Student: This site on the toxin YoeB from Streptomyces coelicolor mixes lysines and arginines with hydrophobic side chains. Where should an antibody Fv offer charge, and where packing?

The target: MRITFTSHGWEDYVHWAESDRKVTKRINRLIADIARDPFKGVGKPEPLKGDLSGYWSRRIDDTHRLVYKPTDDQLVIVQARYHY

The starting VH and VL: VH: QVQLVESGGGVVRPGRSLRLSCAASGFTFREYDMNWVRQAPGKGLEWVAYINSFGSNTYYRDSVKGRFTISRDDSKNTLYLQMNSLRTEDTAVYYCARSLMSLFYGIFDYGAMDVWGLGTTVTVSS VL: DIVMTQSPLSLSVTPGEPASISCRSSQSLLEDDGYNELDWYLQKPGHSPQLLIYLASNRFSGVPDRFSGSGSGTEYTLKISRVEAEDVGVYYCMQDFDDPLTFGQGTKLEIK

A model of the two together, with the target as the first chain:
């Protein structure tokens, strides 16, 4: 399975990679768990609704969410900072 | 094949400076987070400093903050520890250590240190 | 800082017999992703440390299967099912749950 970042998702990821190793570690483990099962697992996976239909979220911490879209051949990371 | 070799240790008086180097070989150095760990004579292990693979994020134990600076030069595959205002309690063998994790081989991010150097001895005495 | 306490501090074992080393942390090392942030190292006499177990129970590459790790939360155990002469040295647990990284005080294993 390919892991793809949108420009916004990559900007968020680099922010954490440059500033906070604990949050980076959390995000990397969330991505690994999503790759194993996009719909069940760590971080209270939730399907998003409305304009975000087809997207899912997992909890990084109280403030931040990892937002992603699983497809047949890739996992698209669209956000890794703040709430959606 | 994978190897870390420290150098730059020596005997110095309190208040002086030393710079330790750690030469890396057998792996893609820029992909890994790196650490310094020390061991005082007859004592246990003590973590000193950490630097991420980008070189942008550093952490230090409280007793060395403001005195020690960890840095890396990815073009030379070398990790550094600049030690200023040395004290007798800094006397130890200093190891460089590679964090167990590469995003290129899997999405596991651990703080474990899987490769250690041979160590270089720093003695701070009057 | 998270305090790591090892027990026993010294251990003499007859070759071929089991050994058990415990490590207690001053707070839980269990992340909400299910990982226990506890690693085990061996420092053989005259050598640098080597990784044995990471994330409480995962054997590092090349480590013999007579070594095993277990535990969760605040209590962790390293077991050696049959001690060999090459196992002598000082064993350290280390936590990576919170900064600064901290080691236990070490357990010296000797052959009786």
């Amino acid at each position: 399975m390919r892991i793809t970042f949108t420009s916004h998702g990559w900007e968020d990821y680099v922010h954490w990679a440059e500033s906070d190793r604990k949050v980076t570690k959390r995000i990397n483990r969330l991505i690994a768990d999503i790759a194993r099962d996009p719909f069940k697992g760590v971080g209270k996976p939730e399907p998003l609704k409305g304009d975000l239909s087809g997207y899912w979220s997992r909890r990084i911490d109280d403030t931040h969410r990892l937002v992603y879209k699983p497809t047949d051949d890739q996992l698209v990371i669209v956000q890794a900072r703040y709430h959606y | 094949q994978v190897q870390l070799v420290e150098s730059g240790g020596g005997v110095v008086r309190p208040g002086r400076s030393l710079r330790l180097s750690c030469a890396a070989s057998g792996f893609t150095f820029r992909e890994y987070d790196m650490n310094w760990v020390r061991q005082a004579p007859g004592k246990g292990l003590e973590w000193v400093a950490y630097i991420n693979s980008f070189g942008s994020n550093t952490y230090y134990r409280d007793s060395v903050k403001g005195r020690f600076t960890i840095s890396r030069d990815d073009s030379k595959n070398t990790l550094y520890l600049q030690m200023n205002s040395l004290r007798t309690e800094d006397t130890a063998v200093y190891y460089c250590a590679r964090s167990l994790m590469s995003l290129f081989y899997g999405i596991f991010d651990y703080g474990a240190m899987d490769v250690w150097g041979l160590g270089t001895t720093v003695t701070v005495s009057s | 800082d998270i305090v790591m306490t090892q027990s026993p501090l010294s251990l003499s074992v007859t070759p071929g017999e089991p050994a058990s080393i415990s490590c207690r942390s001053s707070q839980s090392l269990l992340e909400d992703d299910g990982y226990n942030e506890l690693d085990w190292y061996l420092q053989k006499p005259g050598h640098s440390p080597q990784l044995l177990i990471y994330l409480a129970s995962n054997r590092f590459s090349g480590v013999p299967d007579r070594f095993s790790g277990s535990g969760s939360g605040t209590e962790y155990t390293l077991k050696i099912s049959r001690v060999e002469a090459e196992d002598v040295g000082v064993y350290y647990c280390m936590q990576d749950f919170d900064d600064p990284l901290t080691f236990g005080q070490g357990t010296k294993l000797e052959i009786k």

Tutor: Every structure and outcome we discuss is predicted, not measured. Numbering is sequential along each chain. Binder residues carry VH or VL; unlabelled residues are the toxin's.

Student: VH S56 hydrogen-bonds to E18's backbone, VL D96 pairs with R21 and K25, and VL F97's backbone bonds to K22. Say we introduce VH S56->G + VL D96->E + VL F97->L. Gain, loss, or no real change?

Tutor: No real change is predicted, so the start remains our template, the design we build on. Glutamate keeps the K25 salt bridge but loses R21, while glycine and leucine only graze the toxin. New hydrogen bonds from VH Y59 may compensate.

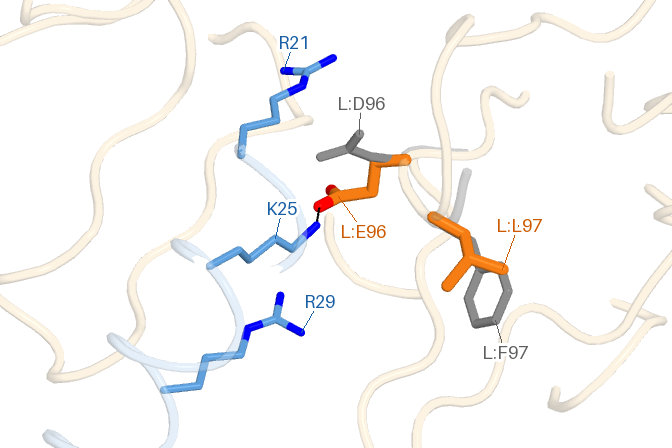
VL D96->E + VL F97->L near R21, K25 and R29, with old side chains gray, new ones orange and toxin residues blue. In every panel, a dashed line is a polar contact in that particular model; only those that persist from model to model count as bonds in the text.

Student: VH I107 grazes A32, VH F108 has no stable contact, and VL D33 pairs with R29 and touches V42. I only have budget for improvements. Does VH I107->L + VH F108->Y + VL D33->Y qualify?

Tutor: It qualifies; predicted binding rises, and this becomes the template. VH L107 loses contact, VH Y108 meets A32, and VL Y33 lies against R26, L30 and V42, hydrogen-bonding to R59's backbone. A ring plausibly suits that partly hydrophobic patch, though all three mutations may contribute.

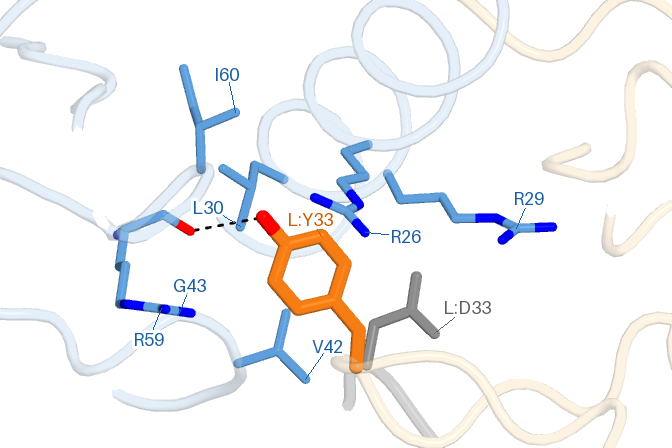
VL D33->Y among R26, L30, V42 and R59.

Student: VL Y33 occupies that patch, VH S56 rests on E18, and VL Y35 on R29. Classify VH S56->G + VL Y33->D + VL Y35->F: enhancing, neutral, or detrimental?

Tutor: Strongly detrimental in the model. The pose shifts, glycine loses E18, and phenylalanine scarcely reaches R29. Aspartate pairs with R26 and R29, which apparently cannot replace the lost packing.

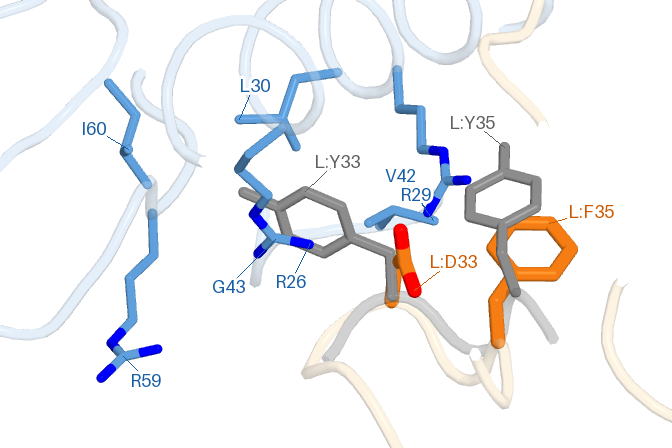
VL Y33->D + VL Y35->F near R26, R29 and V42.

Student: VH Y110 contacts K25 and hydrogen-bonds to N28, VL L55 brushes R29, and VL D99 pairs with R21. What does VH Y110->T + VL L55->D + VL D99->Q do?

Tutor: It slightly strengthens predicted binding and is carried forward. Threonine and glutamine make only glancing contact, but VL D55 gains a salt bridge to R29, perhaps outweighing those losses.

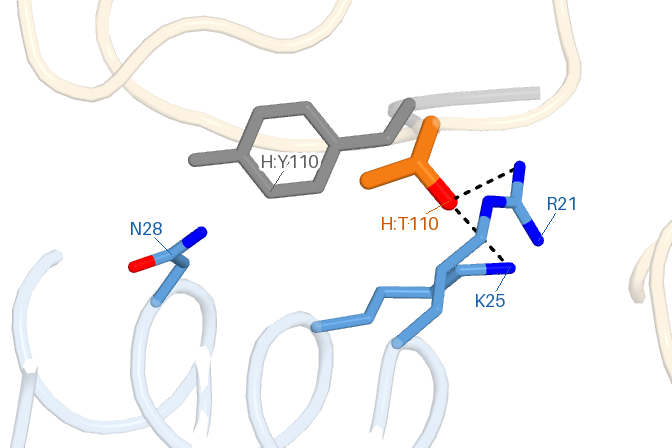
VH Y110->T beside R21, K25 and N28.

Student: VH S56 touches E18, and VH Y59 lies against R21, bonding to its backbone. Tell me whether VH S56->A + VH Y59->T affects binding.

Tutor: It doesn't appear to in the prediction; the template stays. Alanine still touches E18, while threonine loses R21. Either that contact is dispensable or new packing by VH CDR3 offsets it.

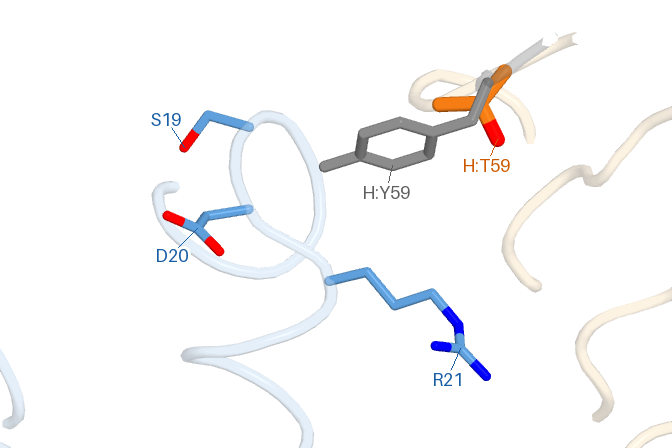
VH Y59->T beside S19, D20 and R21.

Student: VL Y33's patch now includes G43, and VL F97's backbone bonds to K22. Suppose we make VL Y33->D + VL F97->L. Gain, loss, or no real change?

Tutor: A large predicted loss. Aspartate pairs with R26 and R29 but gives up the ring's contacts, and leucine only skims K22. Leucine appeared earlier in a neutral mutant, so suspicion falls on losing tyrosine.

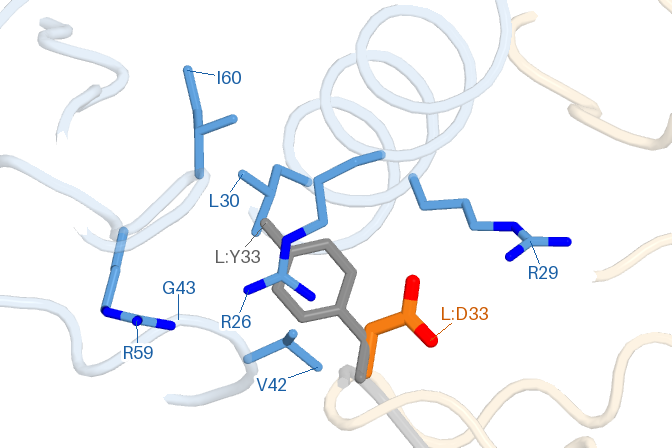
VL Y33->D near R26, R29, L30 and G43.

Student: VH T110 grazes K25, and VL Y33 holds its patch. Does VH T110->Y + VL Y33->D merit my budget?

Tutor: It doesn't; computed binding drops sharply. The restored VH tyrosine only brushes K25 and R29. Aspartate again bridges R26 and R29, suggesting that charge pairing is a poor substitute here.

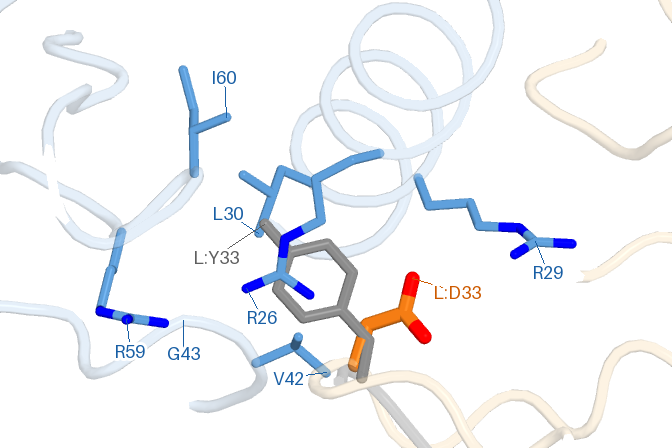
VL Y33->D beside R26, R29 and V42.

Student: VL D32 pairs with R26, VL E37 with K25 and R29, and VL D98 skims K22. How would you classify VL D32->Q + VL E37->W + VL D98->Q?

Tutor: Detrimental, by prediction. In a different pose, tryptophan lies against R21, K22 and K25, VL Q32 grazes D61, and VL Q98 loses contact. Removing three acids probably weakens attraction to this basic helix.

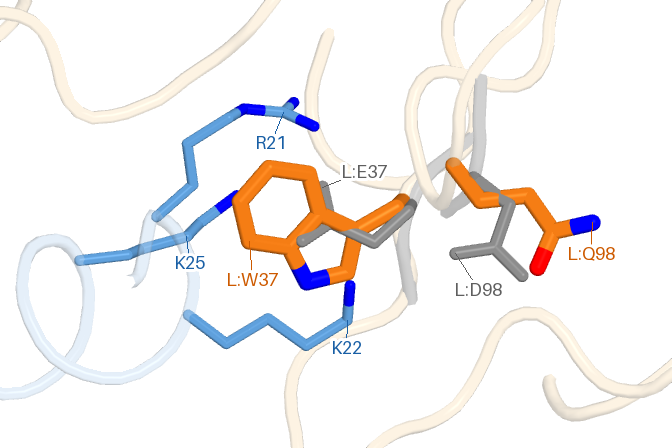
VL E37->W + VL D98->Q near R21, K22 and K25, with the old binder overlaid on the new pose.

Student: VH D109 hardly reaches K25 and R29, and VL F97's backbone bonds to K22. What does VH D109->V + VL F97->Q do?

Tutor: It strengthens modelled binding slightly, giving a new template. Valine nestles against N28 and R29, its backbone bonding to R29, while glutamine keeps the K22 bond. Close packing may be worth more than a loosely placed acid.

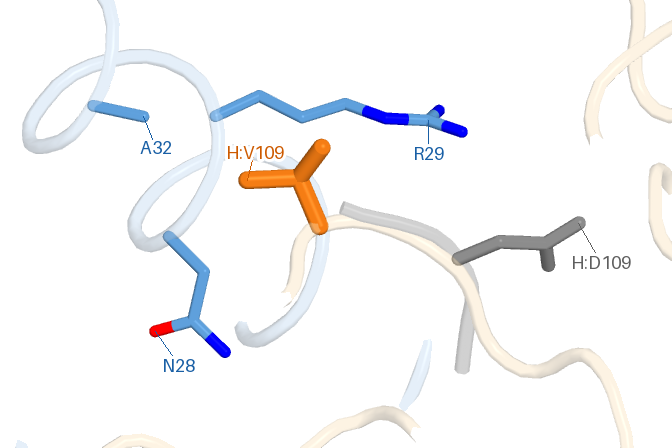
VH D109->V near N28, R29 and A32, with the old binder overlaid on the new pose.

Student: VH F104 brushes W10, and VL D55 pairs with R29. Does VH F104->Q + VL D55->A affect binding?

Tutor: Not noticeably in the model, so we keep the template. Both contacts vanish, while VL Y33 picks up R29. That arginine has other partners, which may make this bridge expendable.

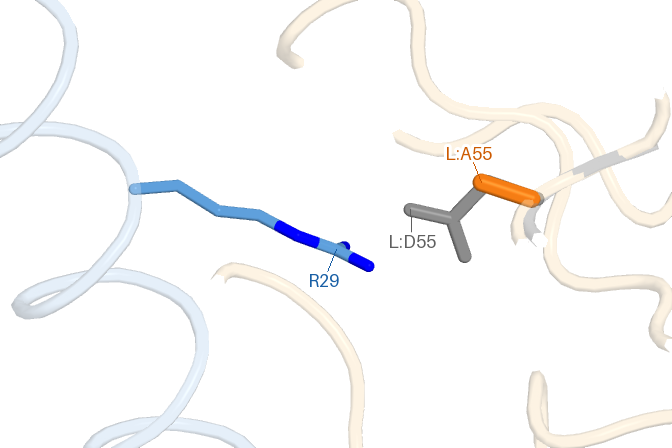
VL D55->A beside R29.

Student: VH Y59 holds R21, and VL D32 pairs with R26. Say we engineer VH Y59->R + VL D32->Y. Gain, loss, or no real change?

Tutor: A predicted gain, and our next template. Arginine finds no stable partner, but tyrosine spans R26, I60 and D61. That broader contact is the likelier cause, though neither mutation is tested alone.

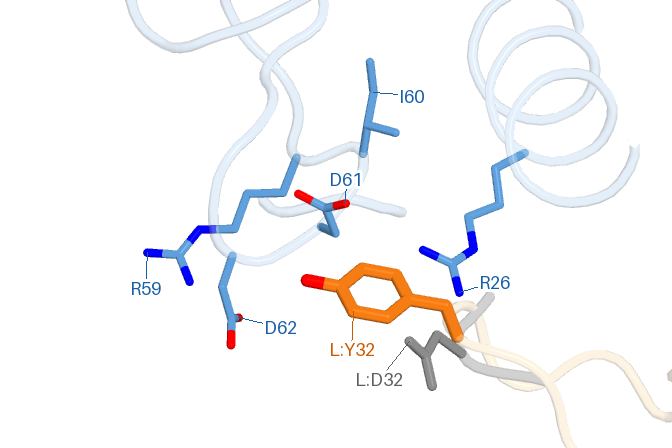
VL D32->Y among R26, I60 and D61.

Student: VH N52 hydrogen-bonds to A17's backbone, and VH G111 grazes R21 and K25. Does VH N52->V + VH G111->D qualify for my budget?

Tutor: It doesn't; expected binding goes down. Aspartate pairs with R21 and K25, but valine loses the A17 bond, and neighboring VH F54 and VH N57 lose packing. Loosening that loop may cost more than the bridges return.

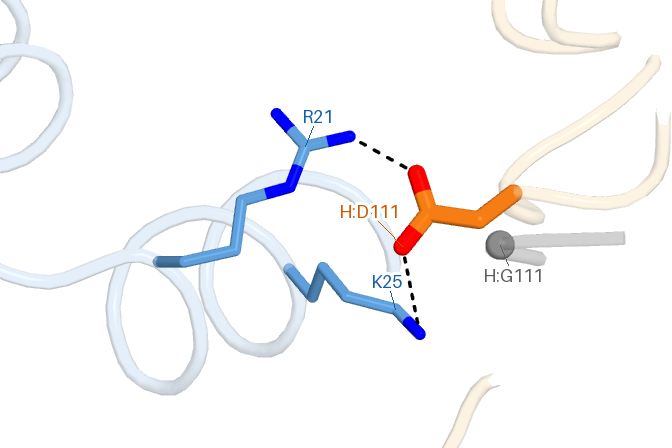
VH G111->D beside R21 and K25.

Student: VH F54 covers W10, Y13 and A17, VL Y32 spans R26, I60 and D61, and VL Y33 fills its patch. Classify VH F54->N + VL Y32->S + VL Y33->D.

Tutor: Severely detrimental to predicted affinity. Asparagine disengages, serine hydrogen-bonds to R26, and aspartate pairs with R26 and R29. Small polar groups seem unable to replace the three rings.

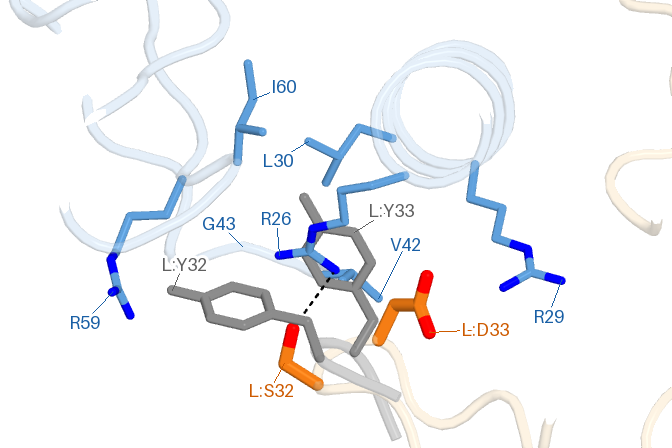
VL Y32->S + VL Y33->D near R26, R29 and I60.

Student: VH M101 lies along T24 and K25, and VL Y33 sits as before. What does VH M101->Q + VL Y33->D do?

Tutor: It greatly weakens computed binding. Glutamine keeps only K25, aspartate bridges the same arginines, and VL Y32 loses packing against R26 and I60. VL Y33 may therefore also support its neighbor.

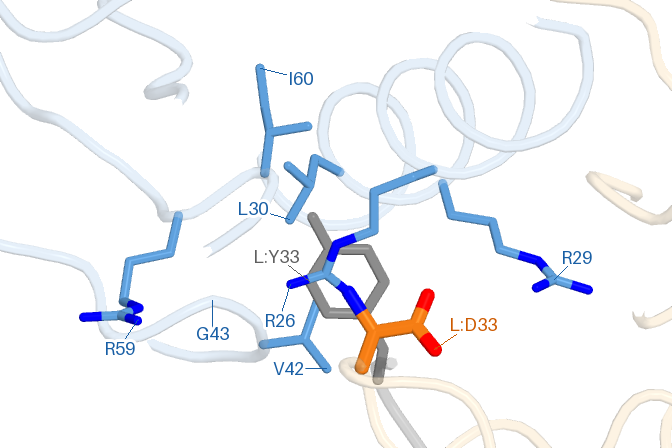
VL Y33->D near R26, R29 and I60.

Student: VH N57 touches E18, VL Y32 spans R26, I60 and D61, and VL D96 pairs with R21 and K25. Tell me whether VH N57->K + VL Y32->K + VL D96->P matters.

Tutor: It seems to: predicted binding weakens greatly. No reliable pose emerges, so contacts cannot explain it. Adding lysines and removing an acid might repel this basic surface, and proline could distort its loop.

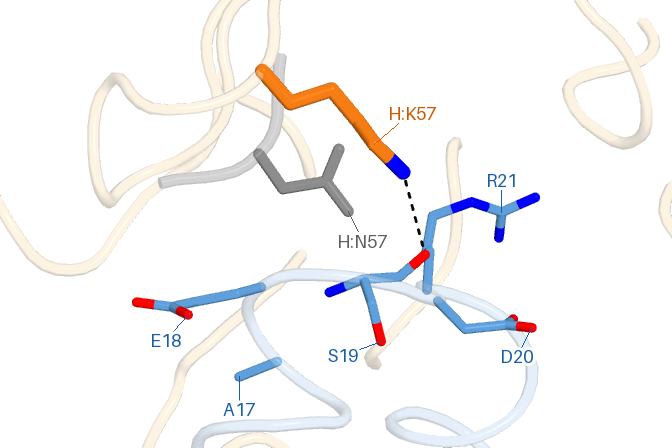
VH N57->K near E18, S19 and R21.

Student: VH M101 contacts T24 and K25, VL Y32 keeps those same partners, and VL Q99 skims R21. With VH M101->D + VL Y32->W + VL Q99->W, gain, loss, or no real change?

Tutor: A large modelled loss. Aspartate hydrogen-bonds to N28, VL W32 additionally reaches D62, and VL W99 rests on R21. Packing lost at VH positions 54, 57, 101 and 103 may be responsible, but the contacts single out no culprit.

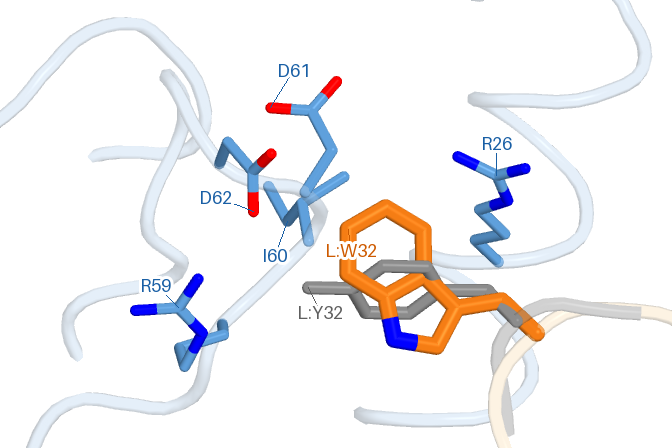
VL Y32->W among R26, I60, D61 and D62.

Student: VH G111 grazes R21 and K25, and VL D96 pairs with both. Is VH G111->Q + VL D96->Q worth my budget?

Tutor: It isn't; predicted binding falls steeply. Both glutamines hydrogen-bond to R21, and VL Q96 also to K25, but the aspartate's salt bridges disappear and VH F54 leaves W10 and Y13. Lost charge, crowding, or both could explain it.

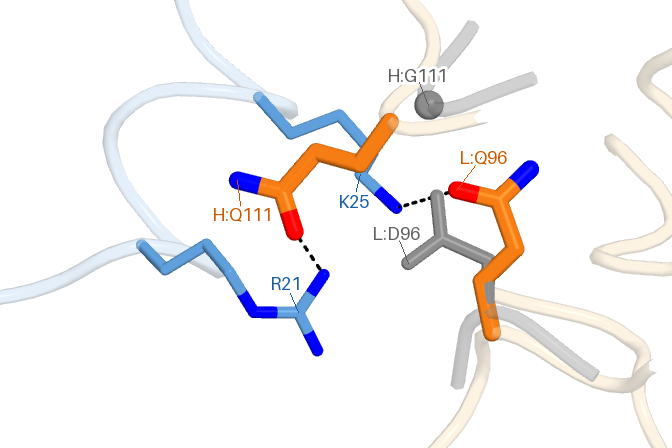
VH G111->Q + VL D96->Q beside R21 and K25.

Student: Which design comes out best?

Tutor: The current template, with a confidently modelled interface and far better predicted binding than the start. It carries VH I107->L + F108->Y + Y110->T + D109->V + Y59->R, and VL D33->Y + L55->D + D99->Q + F97->Q + D32->Y.

Its sequence: VH: QVQLVESGGGVVRPGRSLRLSCAASGFTFREYDMNWVRQAPGKGLEWVAYINSFGSNTRYRDSVKGRFTISRDDSKNTLYLQMNSLRTEDTAVYYCARSLMSLFYGLYVTGAMDVWGLGTTVTVSS VL: DIVMTQSPLSLSVTPGEPASISCRSSQSLLEYYGYNELDWYLQKPGHSPQLLIYDASNRFSGVPDRFSGSGSGTEYTLKISRVEAEDVGVYYCMQDQDQPLTFGQGTKLEIK

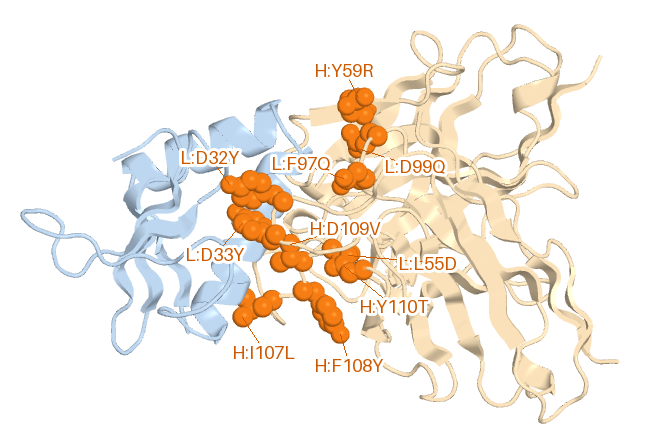
The final complex, with the toxin pale blue, the binder pale orange and side chains changed from the start as orange spheres.

Student: So what does this target want?

Tutor: The predictions favor aromatic packing alongside well-placed acids. The clearest preference is tyrosine at VL 33, covering R26, L30, V42 and G43 and bonding to R59's backbone: every mutant restoring aspartate fares far worse despite its salt bridges. Tyrosine is also favored at VL 32, reaching I60 and D61.

With less certainty, since mutations come in groups, they favor acids at VL 37 and VL 96 facing R21, K25 and R29, hydrophobic side chains at VH 54, 101, 103 and 109, and VH N52's hydrogen bond to A17. They disfavor enlarging VH G111, removing several acids together, adding lysines at the interface, and trading well-packed rings for small polar groups.